Nanobody substitutions against a D-isomer specific 2-hydroxyacid dehydrogenase domain

The target is a D-isomer specific 2-hydroxyacid dehydrogenase catalytic domain-containing protein from Streptomycetaceae.

Target sequence: MEILAYGVQADERPLLAAAFEGRHALRALDVFLNHDTAPLAVGHPVVSSSVNDVLDAETLGVLATGGTKLIAQRSTGFNNIDLDAAAELGLTVARVSYYSPYAVA

Starting nanobody, numbered sequentially along the chain: QVQLVESGGGLVQAGGSLRLSCGASGTIFDAVQLGWYRQASGKQRELVASILINGNTLYADSVKGRFTISRDNAKNTVYLQMNSLKPEDTAVYYCKAVFRYDYGPALYWGQGTQVTVSS

Here is the predicted structure of the unmutated complex.
Amino acid sequence: MEILAYGVQADERPLLAAAFEGRHALRALDVFLNHDTAPLAVGHPVVSSSVNDVLDAETLGVLATGGTKLIAQRSTGFNNIDLDAAAELGLTVARVSYYSPYAVA
Amino acid sequence: QVQLVESGGGLVQAGGSLRLSCGASGTIFDAVQLGWYRQASGKQRELVASILINGNTLYADSVKGRFTISRDNAKNTVYLQMNSLKPEDTAVYYCKAVFRYDYGPALYWGQGTQVTVSS
């Protein structure tokens, strides 16, 4: 299945490609995820996000309604994600780690 | 370019019904989201109902069971059936359409239609 990645900048693209290589087709958007851009994810069971994306309850509701099942966050923290809303909507939130093997602070 | 024009607003007594229509100047079948938002005086605009391209719908908790969004692709029209209206439903109602283009989303808004619910 095709993964939709939001907020992907030019310097991030090689790292993202390596993290998902051989598993799924990848579509990358440079726009950030919020309630206005979440409808673009219809047809994508897996959506990838990072700290600058806004995954509040409204945004997560649109994603879940559109068929998203998994949110693959590309950062060490999840502060931008309403985890309680994600759980209520049946969304799985998981980390995609492609940074240095040293811990990201 | 798509133009959206709302109609069907007006004054209604509490407990009554209205049906809002949003006519589009072009095809809506490929819109990734069609929706109704509302803005009460002095408040932020809020989502009321939306229908996504996969056919699934989403409603604000305050309107669940009372409002129904629907679409007629042949007429390029989106509807909001509003039943059991309450004074707190008083607002300007806006139609929204979101399309996917090669370079990102395109969002279109109507000019709005006033709904006033008297007690």

Every structure and binding outcome here was computed, and nothing was measured.

Round 1 tried N56R/D102N, and the model's output was severely impaired binding relative to the starting design. In the binder's CDR2, Asn56 had rested against target Thr65 and hydrogen bonded to its backbone, while Asp102 in CDR3 had no consistent contact. The variant could not be placed reliably, so neither substitution could be singled out. The start remained the reference, meaning the best design so far.

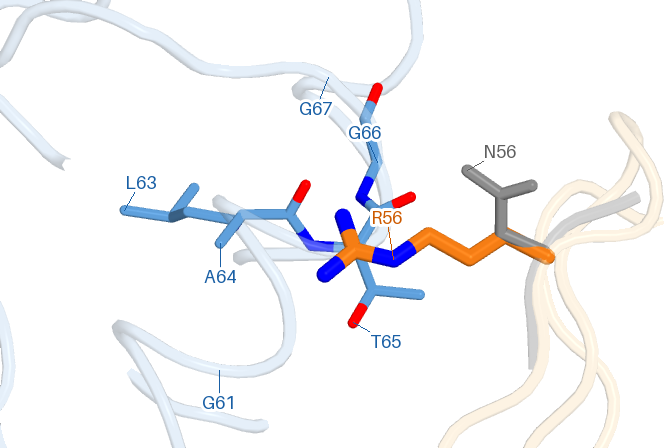
N56R overlaid on the earlier pose near target Thr65 and Gly66, with the old side chain gray, the new one orange and target residues blue. Dashes in these pictures mark polar contacts in a single prediction; a bond that most other predictions lack is treated as absent in the text.

Round 2, G104S/P105A/L107F, was flagged as a predicted affinity gain. In CDR3, Ser104 made a hydrogen bond to target Asp30 that glycine had lacked, Ala105 kept proline's contact with target Leu40, and Phe107 lay against target Thr37 where leucine had met Asp36. Binder Val32, Leu52 and Leu58 also picked up contacts with target Leu40, Pro39 and Thr65 respectively, although binder Asn56 stopped packing against Thr65. The interface seemed to have settled more snugly overall, and all three substitutions entered the reference.

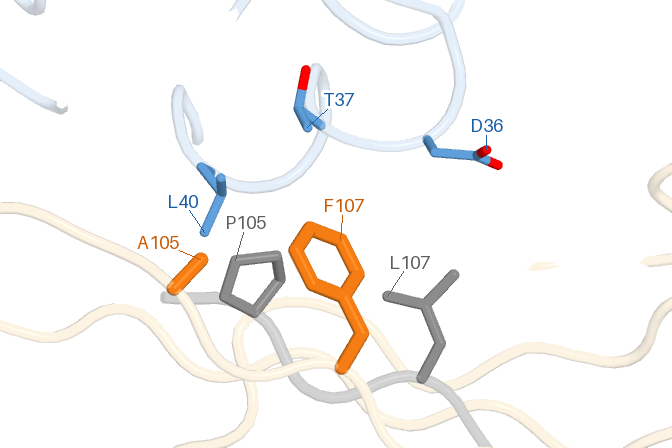
P105A and L107F with target Asp36, Thr37 and Leu40.

Round 3 put N56R/Y101R on the binder, and predicted binding was about level with the reference. Arg56 preserved the hydrogen bond to the backbone of target Thr65 and added packing there. Tyr101 in CDR3 had only grazed target Arg27 and Leu29, and arginine grazed just the latter. Small gains and losses elsewhere apparently canceled, and the reference stayed. Since Arg56 was tolerated here, suspicion for round 1 shifted toward D102N, though the backgrounds differed.

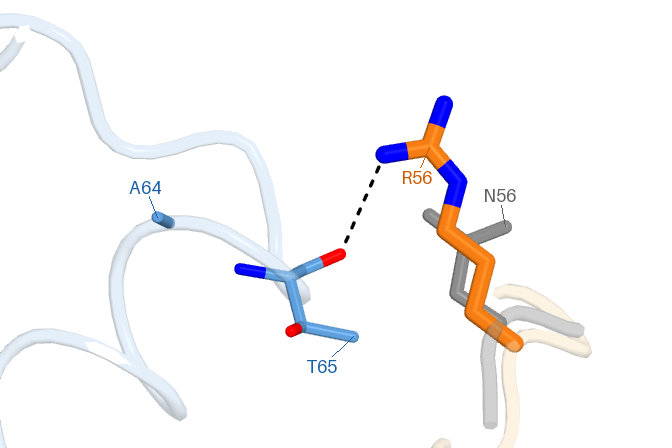
N56R beside target Ala64 and Thr65.

Per the model, binding after N56R/R100A/Y103D in round 4 moved sharply downward. Binder Arg100 had lain across target Arg27, Leu29 and Leu40 and hydrogen bonded to the Leu40 backbone. Binder Tyr103 had leaned on target Arg13 and paired backbones with Asp30. No dependable pose emerged. Alanine has neither arginine's reach nor its side-chain donors, making R100A a plausible cause, but it was not isolated.

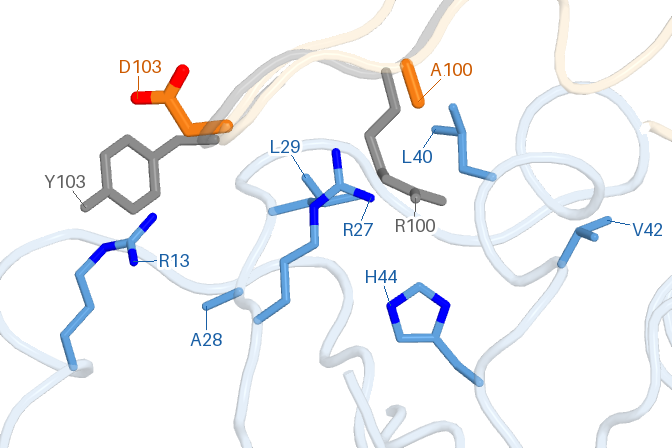
R100A and Y103D with target Arg13, Arg27, Leu29 and Leu40.

T57S/Y101R, applied in round 5, yielded a binder predicted to be tighter. Ser57 in CDR2 skimmed target Thr65 just as threonine had, and Arg101 held no lasting contact. Binder Phe107 came to rest on target Asp36, while several contacts disappeared, including the bond from binder Ser104 to target Asp30. These contacts did not explain the gain. Both substitutions were carried forward.

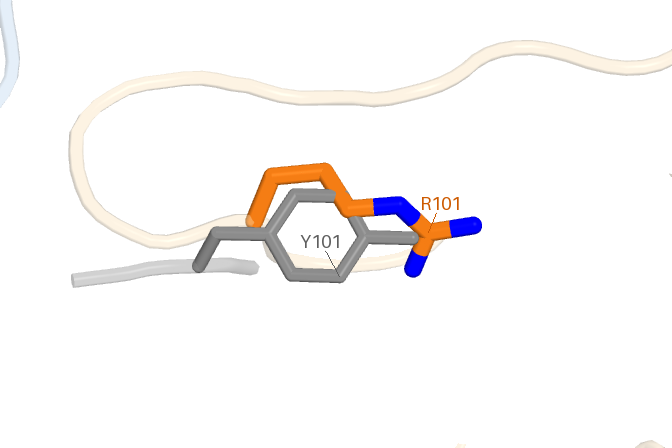
Y101R, with no target residue near enough to be drawn.

For Y103D/A105N in round 6, the model reported heavily impaired binding. The complex was too uncertain to show what replaced Tyr103's contacts with target Arg13 and Asp30, or Ala105's with target Leu40. A polar amide may have been a poor neighbor for that leucine, which had accepted both proline and alanine, but Asp103 could also have contributed.

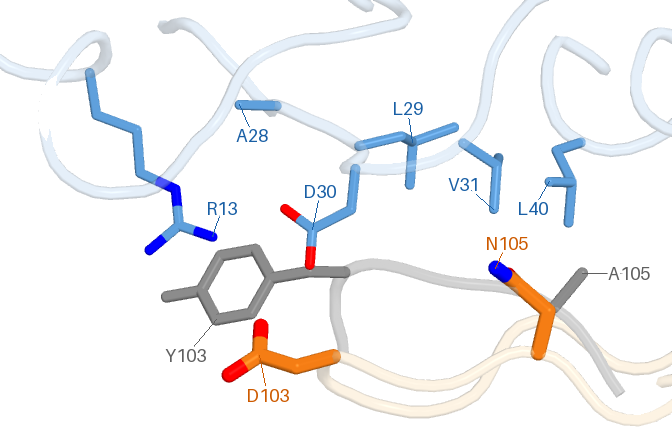
Y103D and A105N overlaid on the earlier pose, with target Arg13, Asp30 and Leu40.

Round 7, L52A/L58S/K96Y, drew a flag for a large predicted affinity loss. The two CDR2 leucines had covered a largely nonpolar target surface, Leu52 on Pro39, Val42 and Thr65, and Leu58 on Val62 and Thr65. Lys96 in CDR3 had formed a salt bridge with target Asp36. Shrinking both leucines and removing the charge probably took away too much at once, and the model found no convincing pose.

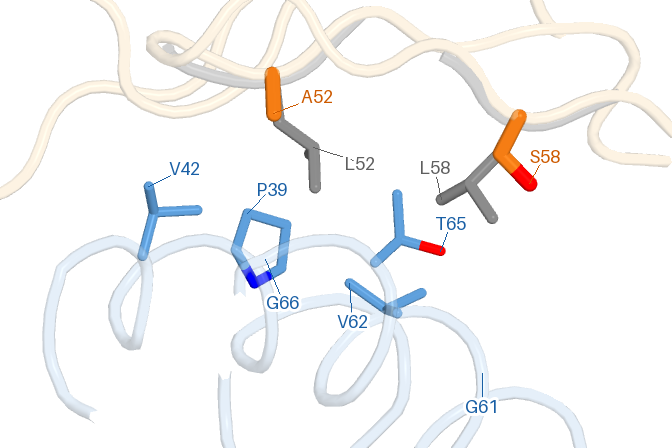
L52A and L58S overlaid on the earlier pose, with target Pro39, Val42, Val62 and Thr65.

With V32L/S57G/D102K on the binder in round 8, computed binding was far down against the reference. Leu32 in CDR1 met target Pro39 and Leu40 as valine had, but binder Leu52 lost Pro39, perhaps displaced by the bigger residue. Gly57 still only brushed target Thr65. Lys102 gained a backbone hydrogen bond to target Arg27, yet it also put a positive charge near that arginine where there had been a negative one. Both rounds that removed Asp102 had fared badly, hinting that it mattered despite its faint contacts.

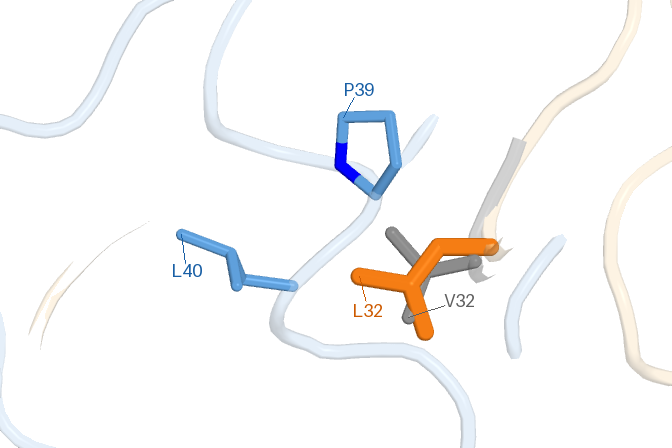
V32L against target Pro39 and Leu40.

In the model, V32I/L52V/R100K in round 9 sent binding steeply downward. These conservative substitutions all fell on interface residues, with Val32 and Leu52 sharing target Pro39 and Arg100 bonded to the backbone of target Leu40. Valine is shorter than leucine, and lysine keeps the charge without arginine's broad hydrogen-bonding group. With no trustworthy pose, the inference was only that shape mattered as well as chemical class.

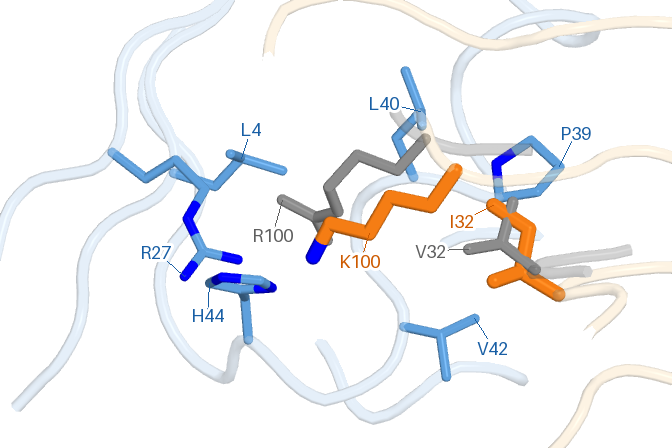
R100K and V32I with target Arg27, Pro39, Leu40 and His44.

Y103W/F107R in round 10 produced what was predicted to be a much looser binder. Tyr103 had sat against target Arg13 and Phe107 against target Asp36. Tryptophan can stack on arginine and arginine can pair with aspartate, but no settled pose supported either idea. Extra bulk at 103 or the loss of a hydrophobic side chain at 107 may have been responsible.

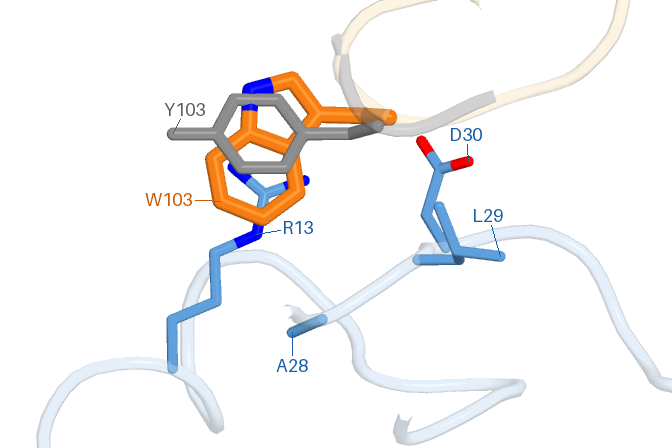
Y103W with target Arg13, Leu29 and Asp30.

The model's output for Q33D/Y103D in round 11 was improved binding. Asp33 in CDR1 touched target Pro39 as glutamine had. Asp103 replaced tyrosine's packing on target Arg13 with a salt bridge and kept the backbone pairing with target Asp30, and binder Ser104 recovered its bond to Asp30. Charge pairing was the most visible explanation, though Q33D may have helped. The result also suggested that the losses in rounds 4 and 6 owed more to the substitutions accompanying Y103D. This pair joined the reference.

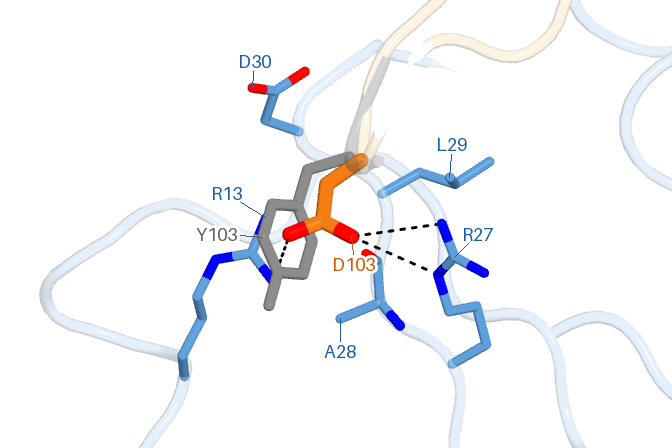
Y103D with target Arg13, Leu29 and Asp30.

Round 12, D33L/R100T, was flagged for a steep drop in predicted affinity. Leu33 stayed on target Pro39, but Thr100 scarcely reached target Arg27 and Leu40, and the hydrogen bond to the Leu40 backbone was gone. Arg100 had been close to the like charge of target Arg27, so removing it might have looked helpful. Its packing and hydrogen bond probably outweighed that repulsion, consistent with the alanine and lysine variants.

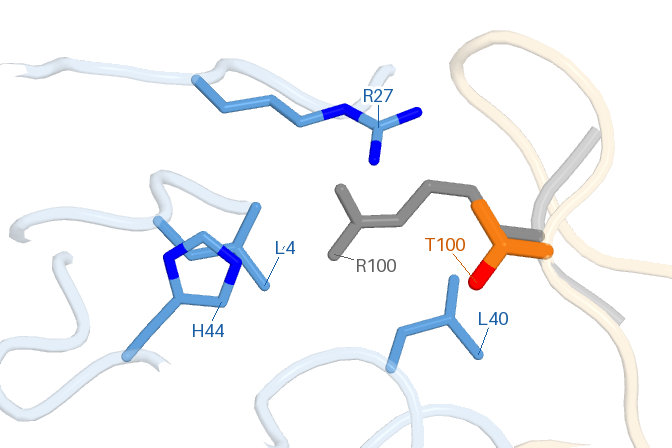
R100T with target Arg27, Leu40 and His44.

Round 13 placed L52N/N54Q on the binder, and modeled binding fell far below the reference. Asn54 in CDR2 had touched target Val42 and hydrogen bonded to the backbone of Thr65, alongside binder Leu52. The variant had no reliable placement. Asparagine at 52 likely suited the nonpolar patch poorly, and glutamine's extra carbon at 54 may have misaligned the amide.

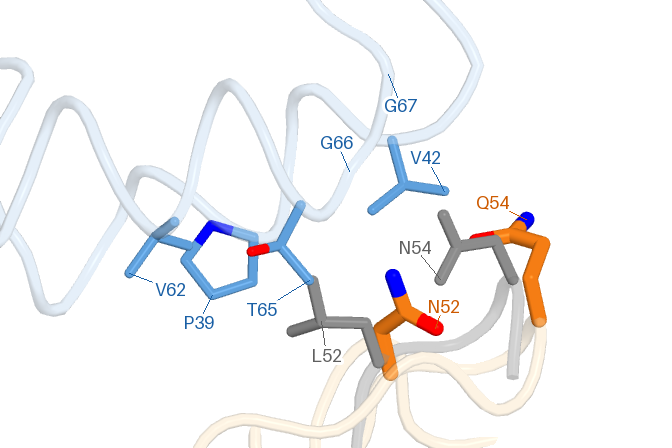
L52N and N54Q overlaid on the earlier pose, with target Pro39, Val42 and Thr65.

According to the model, binding after L52V/S57K in round 14 moved strongly downward. Ser57 had been marginal at target Thr65, whereas Leu52 had spanned target Pro39, Val42 and Thr65. The pose was again unresolved. Lys57 could not be ruled out, but every variant replacing Leu52 had lost heavily, suggesting a need for both its length and its hydrophobicity.

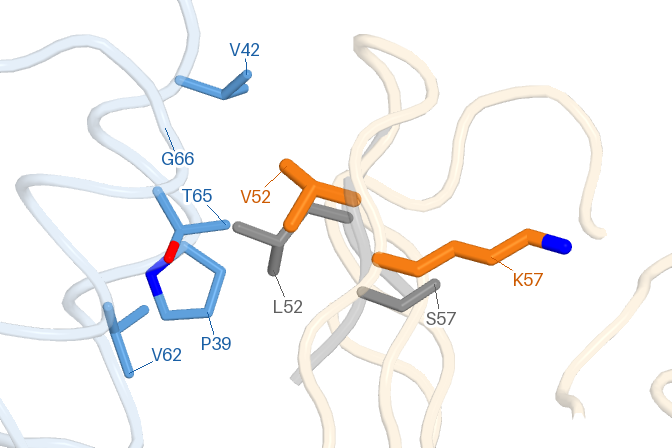
L52V and S57K with target Pro39, Val42, Val62 and Thr65.

Applied in round 15, L58F/F107S gave a far looser binder in the prediction. Phe58 kept target Thr65 but traded Val62 for Gly61, and Ser107 gave up phenylalanine's contact with target Asp36. Binder Leu47, Leu52 and Asn56 gained contacts with target Glu58, Val62 and Thr65 respectively. Those additions may have reflected a shift to accommodate the ring at 58, and they did not rescue the design.

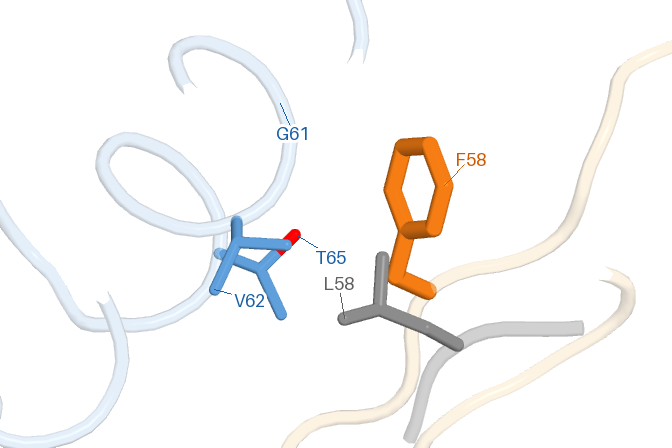
L58F with target Gly61, Val62 and Thr65.

For L58V/K96R in round 16, the model returned greatly impaired binding. Val58 still touched target Val62 and Thr65, and Arg96 still formed the salt bridge with target Asp36. The contact partners were unchanged and so did not account for the loss, though a poorer fit at either position was possible.

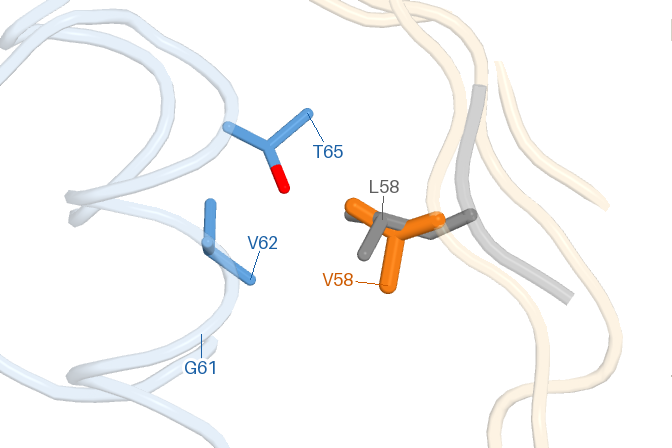
L58V with target Gly61, Val62 and Thr65.

Round 17, N54D/F107D, was flagged as a major predicted affinity loss. Aspartate at 54 would lack the amide donor that probably served the backbone of target Thr65, and at 107 it would bring a negative charge up to target Asp36. Either could have hurt, and the model gave no firm pose to separate them.

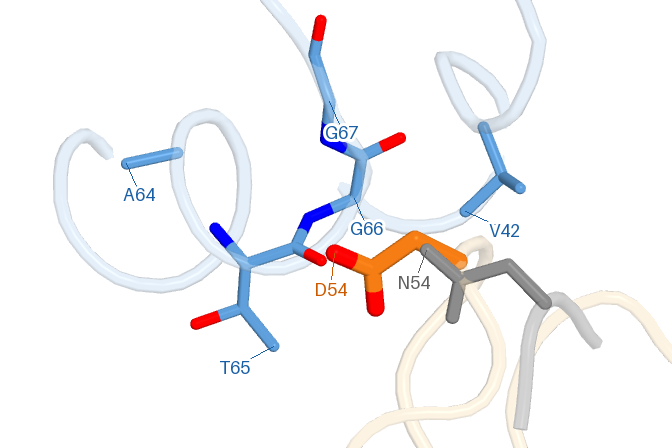
N54D overlaid on the earlier pose, with target Val42, Thr65 and Gly66.

With D33L/N56R/F107L on the binder in round 18, predicted binding was down against the reference, though not drastically. Leu33 and Leu107 retained their contacts with target Pro39 and Asp36 respectively. Arg56 lay against target Thr65 without the backbone hydrogen bond that asparagine had made. Arginine had kept that bond in round 3, so it seemed a less dependable donor here, but the other two substitutions could have shared in the loss.

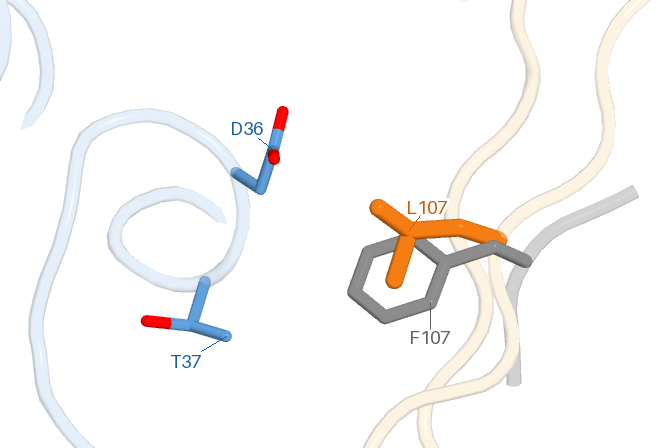
F107L with target Asp36 and Thr37.

The best design overall was the one from round 11, carrying Q33D/T57S/Y101R/Y103D/G104S/P105A/L107F. It had a confidently modeled interface and was predicted to bind far better than the start.

Final nanobody: QVQLVESGGGLVQAGGSLRLSCGASGTIFDAVDLGWYRQASGKQRELVASILINGNSLYADSVKGRFTISRDNAKNTVYLQMNSLKPEDTAVYYCKAVFRRDDSAAFYWGQGTQVTVSS

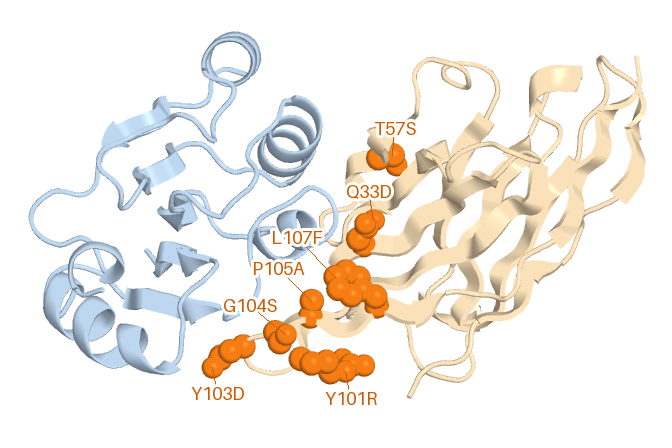
The whole final complex, with the target pale blue, the binder pale orange and the side chains that differ from the start as orange spheres.

Bearing in mind that no substitution was tested alone, the predictions favored closely fitted nonpolar side chains over target Pro39, Leu40, Val42, Val62 and Thr65, supplied by binder Val32, Leu52, Ile53, Leu58 and Ala105. They favored asparagines at binder positions 54 and 56 for the backbone of target Thr65, and arginine at 100 for the backbone of target Leu40. Target Asp36 was best served by binder Lys96 with a hydrophobic residue at 107, phenylalanine in the best design. Binder Asp103 paired with target Arg13 and, together with Ser104, held target Asp30, while the binder's peripheral positions 57 and 101 allowed some variation.

On the binder, the predictions argued against shortening Leu52 or Arg100, resizing Val32 or Leu58, changing Asn54, putting polar or charged side chains at 105 or 107, and removing the negative charge at 102. Even conservative swaps at the main contacts appeared in designs with large predicted losses, so this target seemed to want the right length and shape as much as the right chemistry.